Side-Chain Substitutions in a Nanobody Against a DUF434 Protein

The target is a DUF434 domain-containing protein from Methylococcaceae, possibly a single domain of it: MHLNDQALFSGEPLLRLRDAVYEFCWLLNRGYARHSVMQLVGDHHQLVKRQRLAISRAACSNTSRELRKTTCLQIEQIKDRQLVIDGFNLIISVETAMAGGLLLRCCDGCIRDIAGIHGTYRLVHETRQAIELIGNVLQAFSPASVLWLFDKPVSNSGRLAEMVRDIATVHHWNWQAELIDNPDQVIRNSGKVAITSDSAILDGGVQWVNLGAYLTTNHFHESWLIDFSDVLNEPE

The starting binder is a nanobody (VHH) of 116 residues: QLQLVESGGGLVQAGGSMRLSCAASGSISGKIMGWHRQAPGKQRELVAAITDKVTAYDDSVKGRFTISRDNTKNTVYLQMNSLKVEDTAVYYCARIKLLRDEAIYWGQGTQVTVSS

Computed backbone of the complex, before any changes:
């Protein structure tokens, strides 16, 4: 948990952030580039860096939201399907939920964290529990196989992949875990059903399941979840 | 409502410079102002935007165009240098209103034609 998150993401600041997310989406829909929107909306509301990161992750254009909605499968549709998991993206969000950290329900319905850490990762005591929960949820719907992809340069990626393999062996799950350069490209080109909230992957038009939303609805009833998905339904 | 009137457009040779002005009928202080353009057969696109504190530019014009404002004259400017034929368009001054009743208010536009 970031020390200032309570002050930044509750009360009056949260009301400004909801306005900011609405305005961000509104400008994106009018063709403004994302970096321009960030500067204009961030300056208008006098947002700090962490708040700017949150609204940027929360907001998307209507075009992107409709594409992601059209390609999203219900979890029941994974039966007999080959799955590919964006490993760090999923594990970090589930670890965040278990630790009581801040999560966002974004305008596209995805659940995203704002940890802001790329290239570095450390295993935490929640890590094994997170992987086991993911596996128990997915395997209840009988997928044919699961491939976990981890970005090779990220610290501890090898240890995490080995933990995934160990858990799969214990439970007799048909899982593989691989370290690769550029998992985003591999996922987009795999022909498999993706498990990720990464907007660049989703905008590639892959079929995907919103597992983060499923988990927060069915397993993390008391997580710190800030919901921006209803800002576009602002009352008159 | 704020009326916006553009001036300064015309014909210029590639590599040349031109300055557009946008006179507002009232205060622009605290408002987000911008320049958009529309080439024939294309949709209107953002060129540059400015608040009291920050500027933002489309990648196609960064380094060549400069947006500025004079709040005492209620005027927004677009300085265009190193002009290219693909910059040919009608240029519109805009007021971008955020916080409730979001809207973009447009001027009538001024033609910029860049000849080779």
């Amino acid at each position: 948990m970031h020390l200032n998150d309570q002050a930044l993401f509750s009360g009056e600041p949260l009301l400004r952030l909801r306005d900011a997310v609405y305005e961000f989406c509104w400008l994106l829909n009018r063709g403004y580039a994302r970096h321009s929107v960030m500067q204009l909306v961030g300056d208008h509301h006098q947002l700090v860096k962490r708040q700017r990161l949150a609204i940027s992750r929360a907001a998307c254009s209507n075009t992107s939201r409709e594409l992601r909605k059209t390609t999203c499968l219900q979890i029941e549709q994974i039966k007999d399907r080959q799955l590919v998991i964006d490993g760090f993206n999923l594990i970090i969000s589930v670890e965040t939920a278990m630790a009581g950290g801040l999560l966002l329900r974004c305008c596209d319905g995805c659940i995203r964290d704002i940890a802001g850490i790329h290239g570095t990762y450390r295993l935490v005591h929640e890590t094994r529990q997170a992987i086991e929960l993911i596996g128990n949820v997915l395997q209840a719907f009988s997928p044919a196989s699961v491939l976990w992809l981890f970005d090779k340069p990220v610290s501890n990626s090898g240890r995490l992949a080995e933990m995934v393999r160990d858990i799969a062996t214990v439970h007799h799950w048909n899982w593989q875990a691989e370290l690769i350069d550029n998992p985003d490209q591999v996922i987009r080109n795999s022909g498999k059903v993706a498990i990720t909230s990464d907007s660049a992957i989703l905008d590639g038009g892959v079929q995907w399941v919103n597992l983060g939303a499923y988990l927060t609805t069915n397993h993390f009833h008391e997580s710190w979840l800030i919901d921006f998905s209803d800002v576009l339904n602002e009352p008159e | 409502q704020l009326q916006l009137v553009e001036s300064g457009g015309g014909l210029v040779q590639a590599g040349g410079s031109m300055r557009l002005s946008c006179a507002a009928s009232g205060s622009i202080s605290g408002k987000i102002m911008g320049w958009h353009r529309q080439a024939p057969g294309k949709q209107r696109e953002l060129v540059a935007a400015i608040t009291d504190k920050v500027t933002a530019y489309d990648d196609s014009v960064k380094g060549r165009f400069t947006i500025s404002r004079d709040n005492t004259k209620n005027t927004v400017y677009l300085q265009m240098n190193s002009l290219k034929v693909e910059d040919t368009a009608v240029y519109y001054c805009a007021r971008i209103k955020l916080l409730r009743d979001e809207a973009i208010y447009w001027g009538q536009g001024t033609q910029v034609t860049v000849s080779s």

The site on the target is mostly helical. Helices supply R18, D19, Y22, E23, W26, L27, R30, S36, Q39, L40, V41, D43, H44 and V231, while loops supply Y32, Q46, E234 and E236. Numbering is sequential along each chain and follows no antibody scheme.

All structures and binding outcomes here are computed, with no measurement behind them. Each mutant is made from the best design so far, called the reference, and compared with it. The first reference is the starting binder, which cannot be placed on the target with confidence.

1. E102A, in CDR3, is expected to leave the strength of the complex about unchanged. The new alanine rests against target W26, but the uncertain starting pose offers no glutamate contacts for comparison. The starting binder remains the reference.

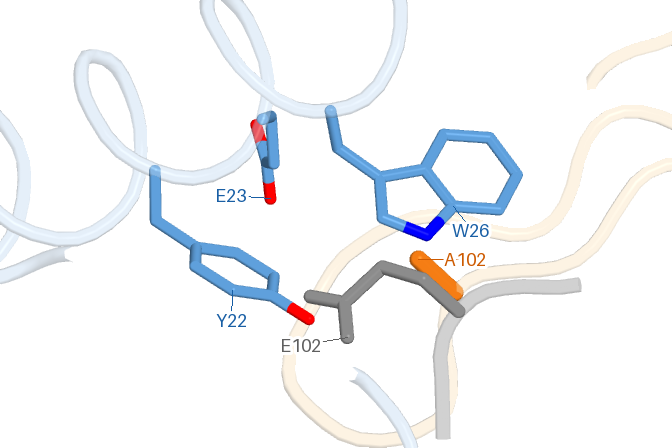
E102A near target Y22, E23 and W26, with the old side chain in gray, the new one in orange and target residues in blue. Dashes in these pictures mark polar contacts in a single prediction; the text goes by what most predictions agree on, which may be fewer bonds.

2. Carrying T55H, the binder is predicted to attach about as firmly as before. This CDR2 substitution trades a small hydroxyl-bearing side chain for an imidazole ring. Neither version has a reliable pose, so no contacts can be assigned, and T55 stays.

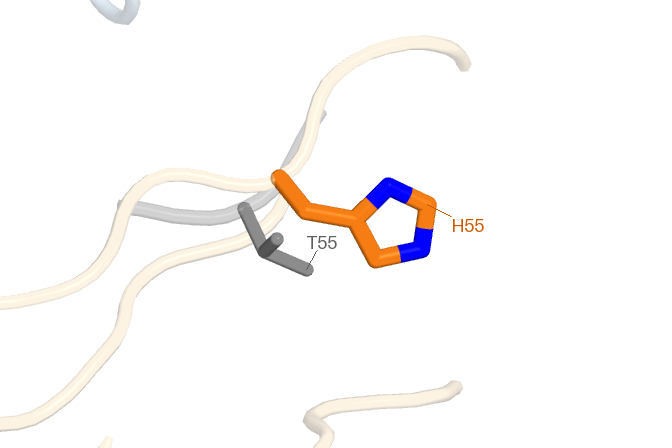
T55H, with no target residue close enough to be drawn.

3. A103V likely makes the nanobody a looser binder than the reference, according to the prediction. Valine adds bulk and branching next to the CDR3 backbone, but with both poses uncertain, contacts cannot explain the loss. A103 is kept.

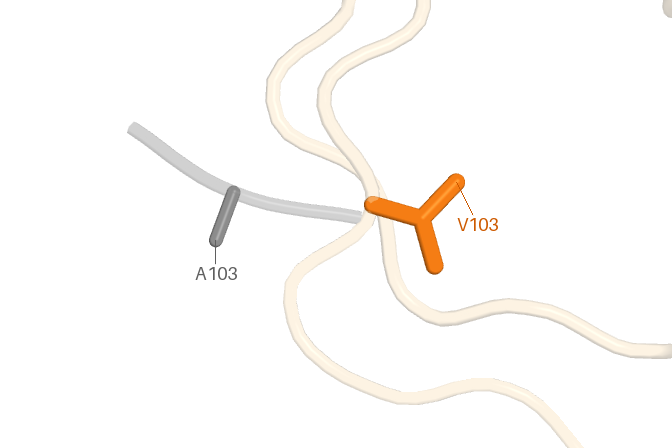
A103V, with the old binder laid onto the new pose and no target residue near enough to show.

4. The I96N mutant's modelled grip on the target is looser than before. A hydrophobic CDR3 side chain gives way to a polar amide. The position may prefer a nonpolar residue, although neither design is placed well enough to show why. I96 stays.

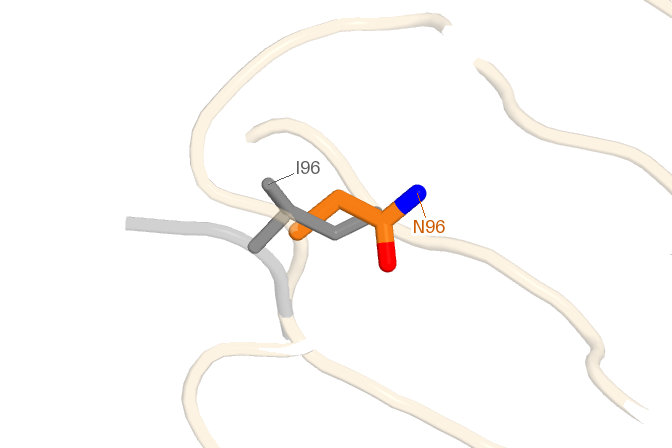
I96N, with the old binder superimposed on the new pose and no target residue within drawing range.

5. In a word, the predicted effect of E102P is neutral. Proline removes a charge and restricts the CDR3 backbone, yet the binding geometry remains unresolved. The reference is unchanged.

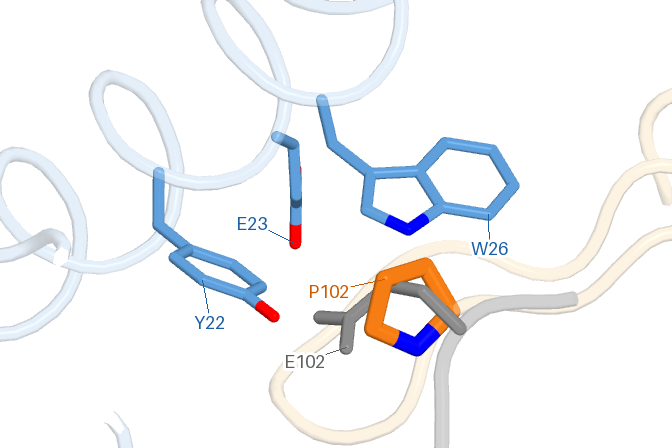
E102P beside target Y22, E23 and W26.

6. Mutant A56V, modelled against the target, shows a gain in affinity. Where the alanine design has no dependable pose, this one settles with V56 of CDR2 against target S36, Q39 and L40. The two added methyl groups plausibly fill space along this helix and cover part of the leucine. A56V is carried forward in the new reference.

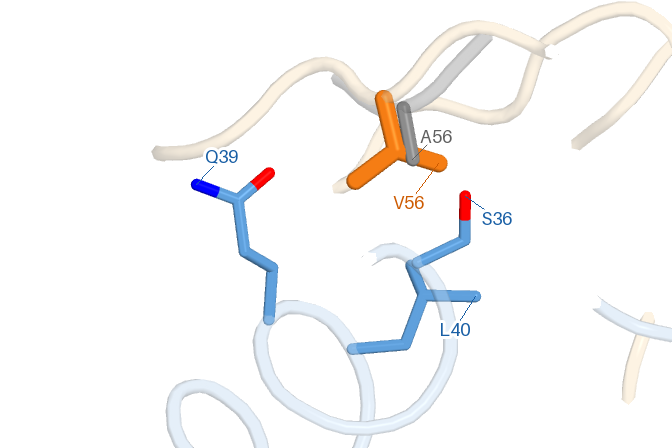
A56V with target S36, Q39 and L40.

7. R100L is expected to weaken the complex greatly. In the reference, R100 of CDR3 only grazes target D19, P235 and E236, yet with leucine the binder has no well-defined placement. Such light contacts hardly account for so large a loss. One possibility is that arginine's positive charge attracts the acidic residues here even without close packing. R100 is retained.

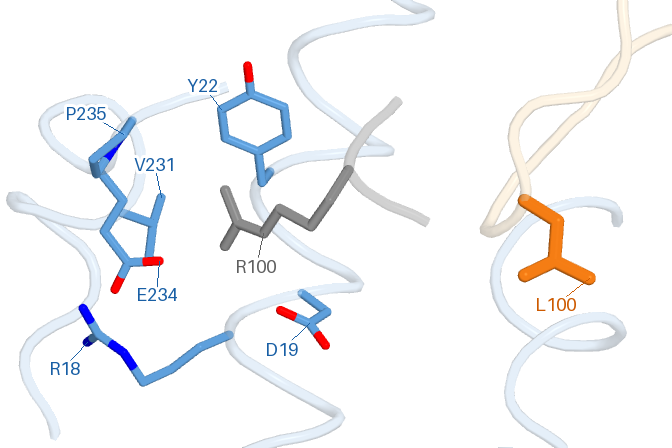
R100L laid onto the earlier design's pose, among target R18, D19, Y22, V231, E234 and P235.

8. With I104L, the binder is predicted to attach far less firmly. I104 in CDR3 lies against target W26 and Y32, whereas the leucine mutant cannot be positioned reliably. The two side chains are isomers of similar hydrophobicity, which suggests that the place where the chain branches matters beside these rings. I104 stays.

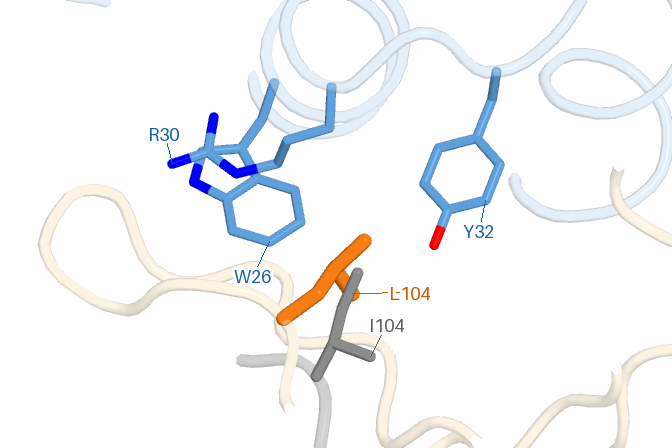
I104L alongside target W26, R30 and Y32.

9. L99G yields a much tighter predicted binder than the reference. L99 in CDR3 touches target H44 and makes a backbone hydrogen bond to target E23. Glycine gives up the packing but keeps the bond. Meanwhile, binder E102 gains a hydrogen bond to target Y22 and is no longer close to the like charge of target E23. Glycine's flexibility may let the loop relax and escape that repulsion, outweighing the lost contact. The reference becomes A56V+L99G.

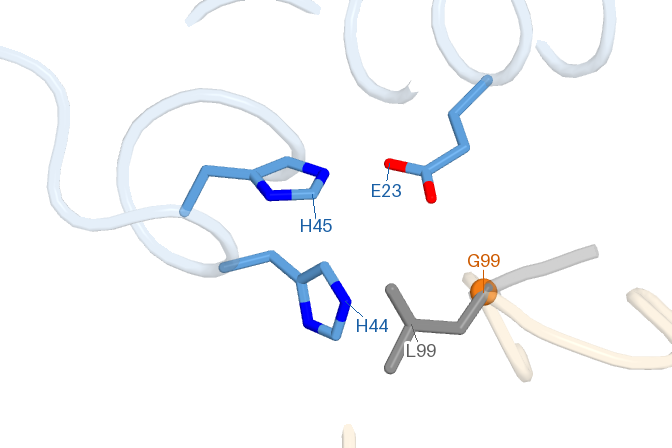
L99G with target E23, H44 and H45.

10. The computed grip of the I96T mutant is far looser than before. I96 packs against target Y32, and with threonine the pose becomes uncertain. Threonine keeps the branched shape but is shorter and polar. Together with I96N, this suggests that the position needs a substantial nonpolar side chain to meet the tyrosine ring. I96 is kept.

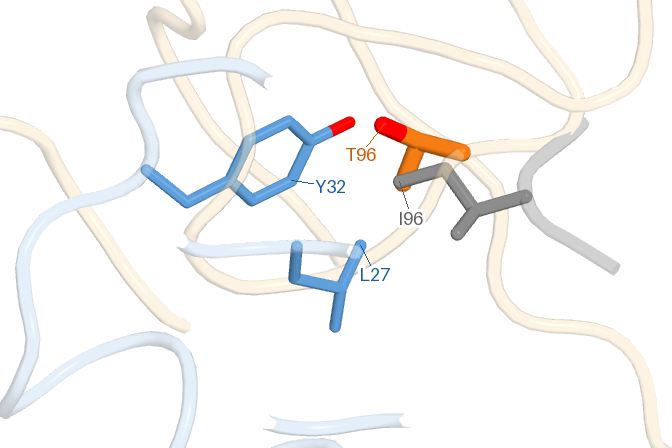
I96T laid onto the earlier design's pose, near target L27 and Y32.

11. Put briefly, the prediction for E102W is much worse. E102 lies against target Y22 and W26 and hydrogen bonds to Y22. Tryptophan still touches both rings and reaches target E234, but forfeits the hydrogen bond. Its bulky indole may be hard to accommodate here, so a wider reach need not mean a better fit. The reference stands.

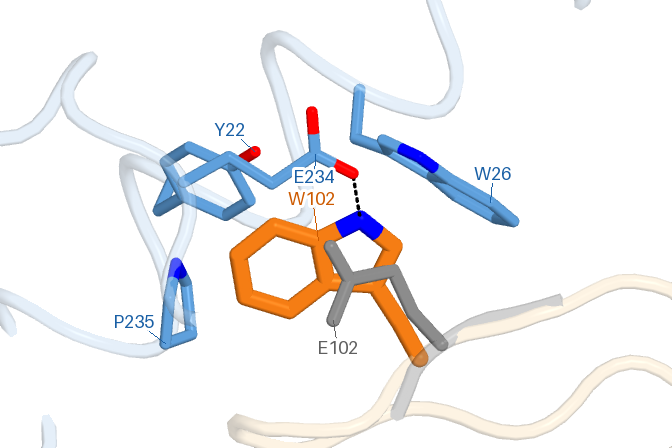
E102W among target Y22, W26, E234 and P235.

12. Mutant V56F shows a large loss in computed affinity. Valine contacts target S36, Q39 and L40, whereas phenylalanine contacts Q39, L40 and D43. Two other binder residues lose interactions: A49 no longer meets target L40, and T51 loses its hydrogen bond to target D43. The large ring probably wedges CDR2 away from the helix. V56 stays.

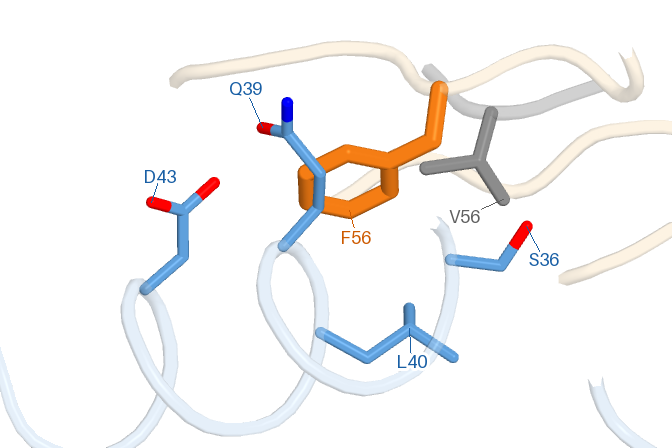
V56F with target S36, Q39, L40 and D43.

13. E102A, now made in the A56V+L99G background, is expected to strengthen the complex. Alanine keeps the contact with target W26 but gives up glutamate's packing and hydrogen bond with target Y22. Binder R100 now lies against Y22 and hydrogen bonds to the backbone of target V231, perhaps because the smaller neighbor leaves it room. The same substitution is neutral in mutant 1, so its effect depends on the rest of the binder. The reference becomes A56V+L99G+E102A.

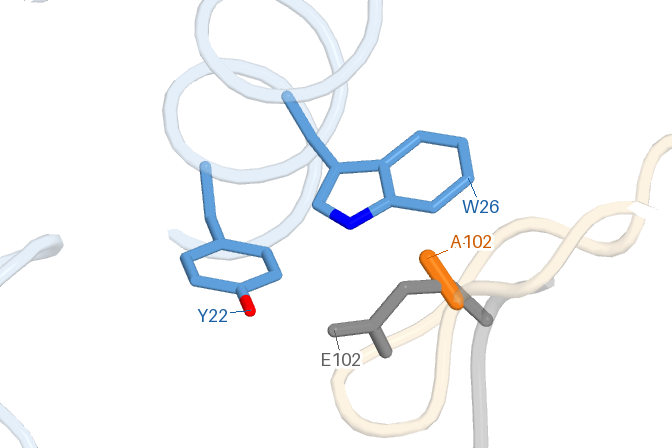
E102A beside target Y22 and W26.

14. Carrying V56I, the binder is predicted to hold the target less firmly. Isoleucine meets target S36, Q39 and L40, as valine does, but binder A49 loses its contact with L40. Even one extra carbon seems to crowd the site. With alanine apparently too small and phenylalanine much too large, valine is retained.

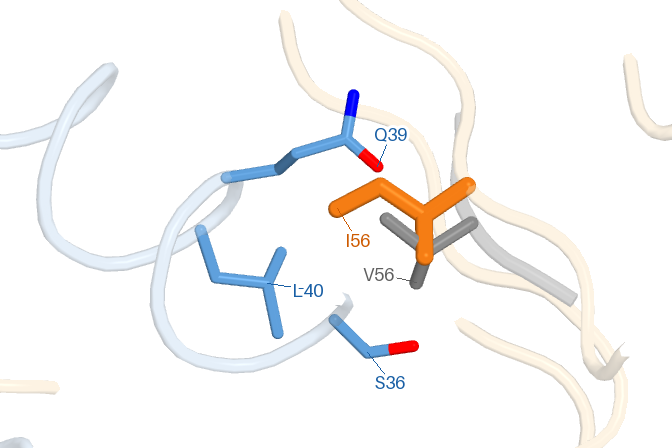
V56I with target S36, Q39 and L40.

15. A102P leaves the modelled binding about as tight as that of the reference. Alanine touches target W26, while proline touches both W26 and Y22. In exchange, binder R100 loses its packing against target Y22 and its hydrogen bond to the backbone of target V231. The gain and losses appear to cancel, and A102 stays.

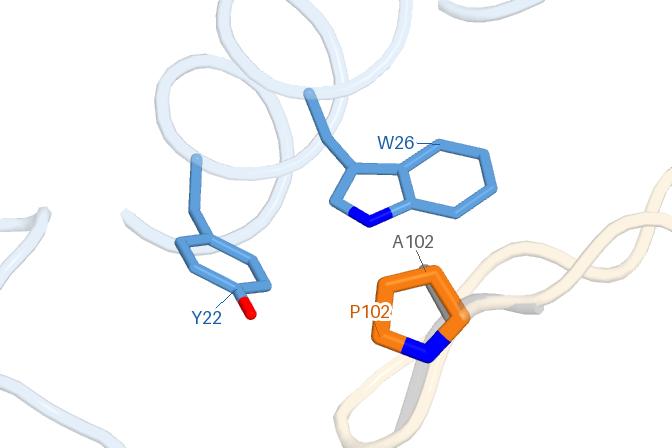
A102P next to target Y22 and W26.

The best design overall is A56V+L99G+E102A, which has a confidently modelled interface and is predicted to bind far better than the starting nanobody: QLQLVESGGGLVQAGGSMRLSCAASGSISGKIMGWHRQAPGKQRELVAAITDKVTVYDDSVKGRFTISRDNTKNTVYLQMNSLKVEDTAVYYCARIKLGRDAAIYWGQGTQVTVSS

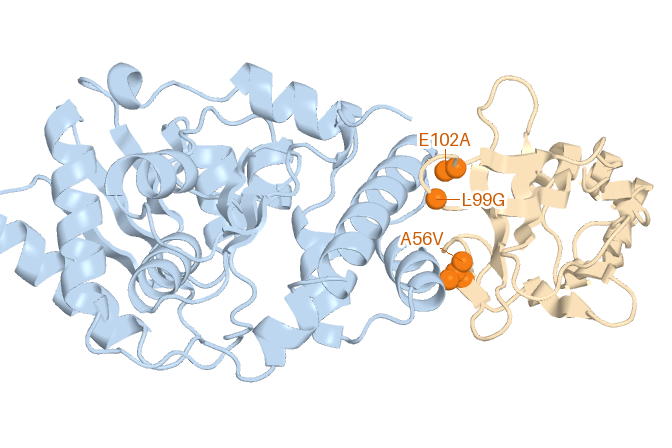
The whole final complex, with the target in pale blue, the binder in pale orange and the side chains that differ from the start as orange spheres.

Against this target, the predictions favor closely fitted nonpolar side chains supported by polar contacts. In CDR2, they favor valine at position 56, against target S36, Q39 and L40. Its modest size lets binder A49 reach target L40, while binder T51 hydrogen bonds to target D43 and binder V54 packs against the same aspartate.

Around the target's aromatic residues, they favor isoleucine at binder positions 96 and 104, which in the final complex meet target Y32 and W26 respectively. Target Y32 also makes a hydrogen bond with binder framework residue H36 and contacts framework L46. Binder L98 lies among target E23, L27, V41 and H44. No substitution tests H36, L46 or L98.

In the middle of CDR3, the predictions favor glycine at 99, with its backbone hydrogen bond to target E23, and a compact, uncharged residue at 102, either alanine or proline, against target W26. Between them they favor arginine at 100, which in the final design forms salt bridges with target D19 and E234 and also engages target Y22 and V231. The changes to avoid, by the same predictions, are side chains larger than valine at 56, polar residues at 96, leucine at 99, 100 or 104, tryptophan at 102 and, at least in the starting background, valine at 103.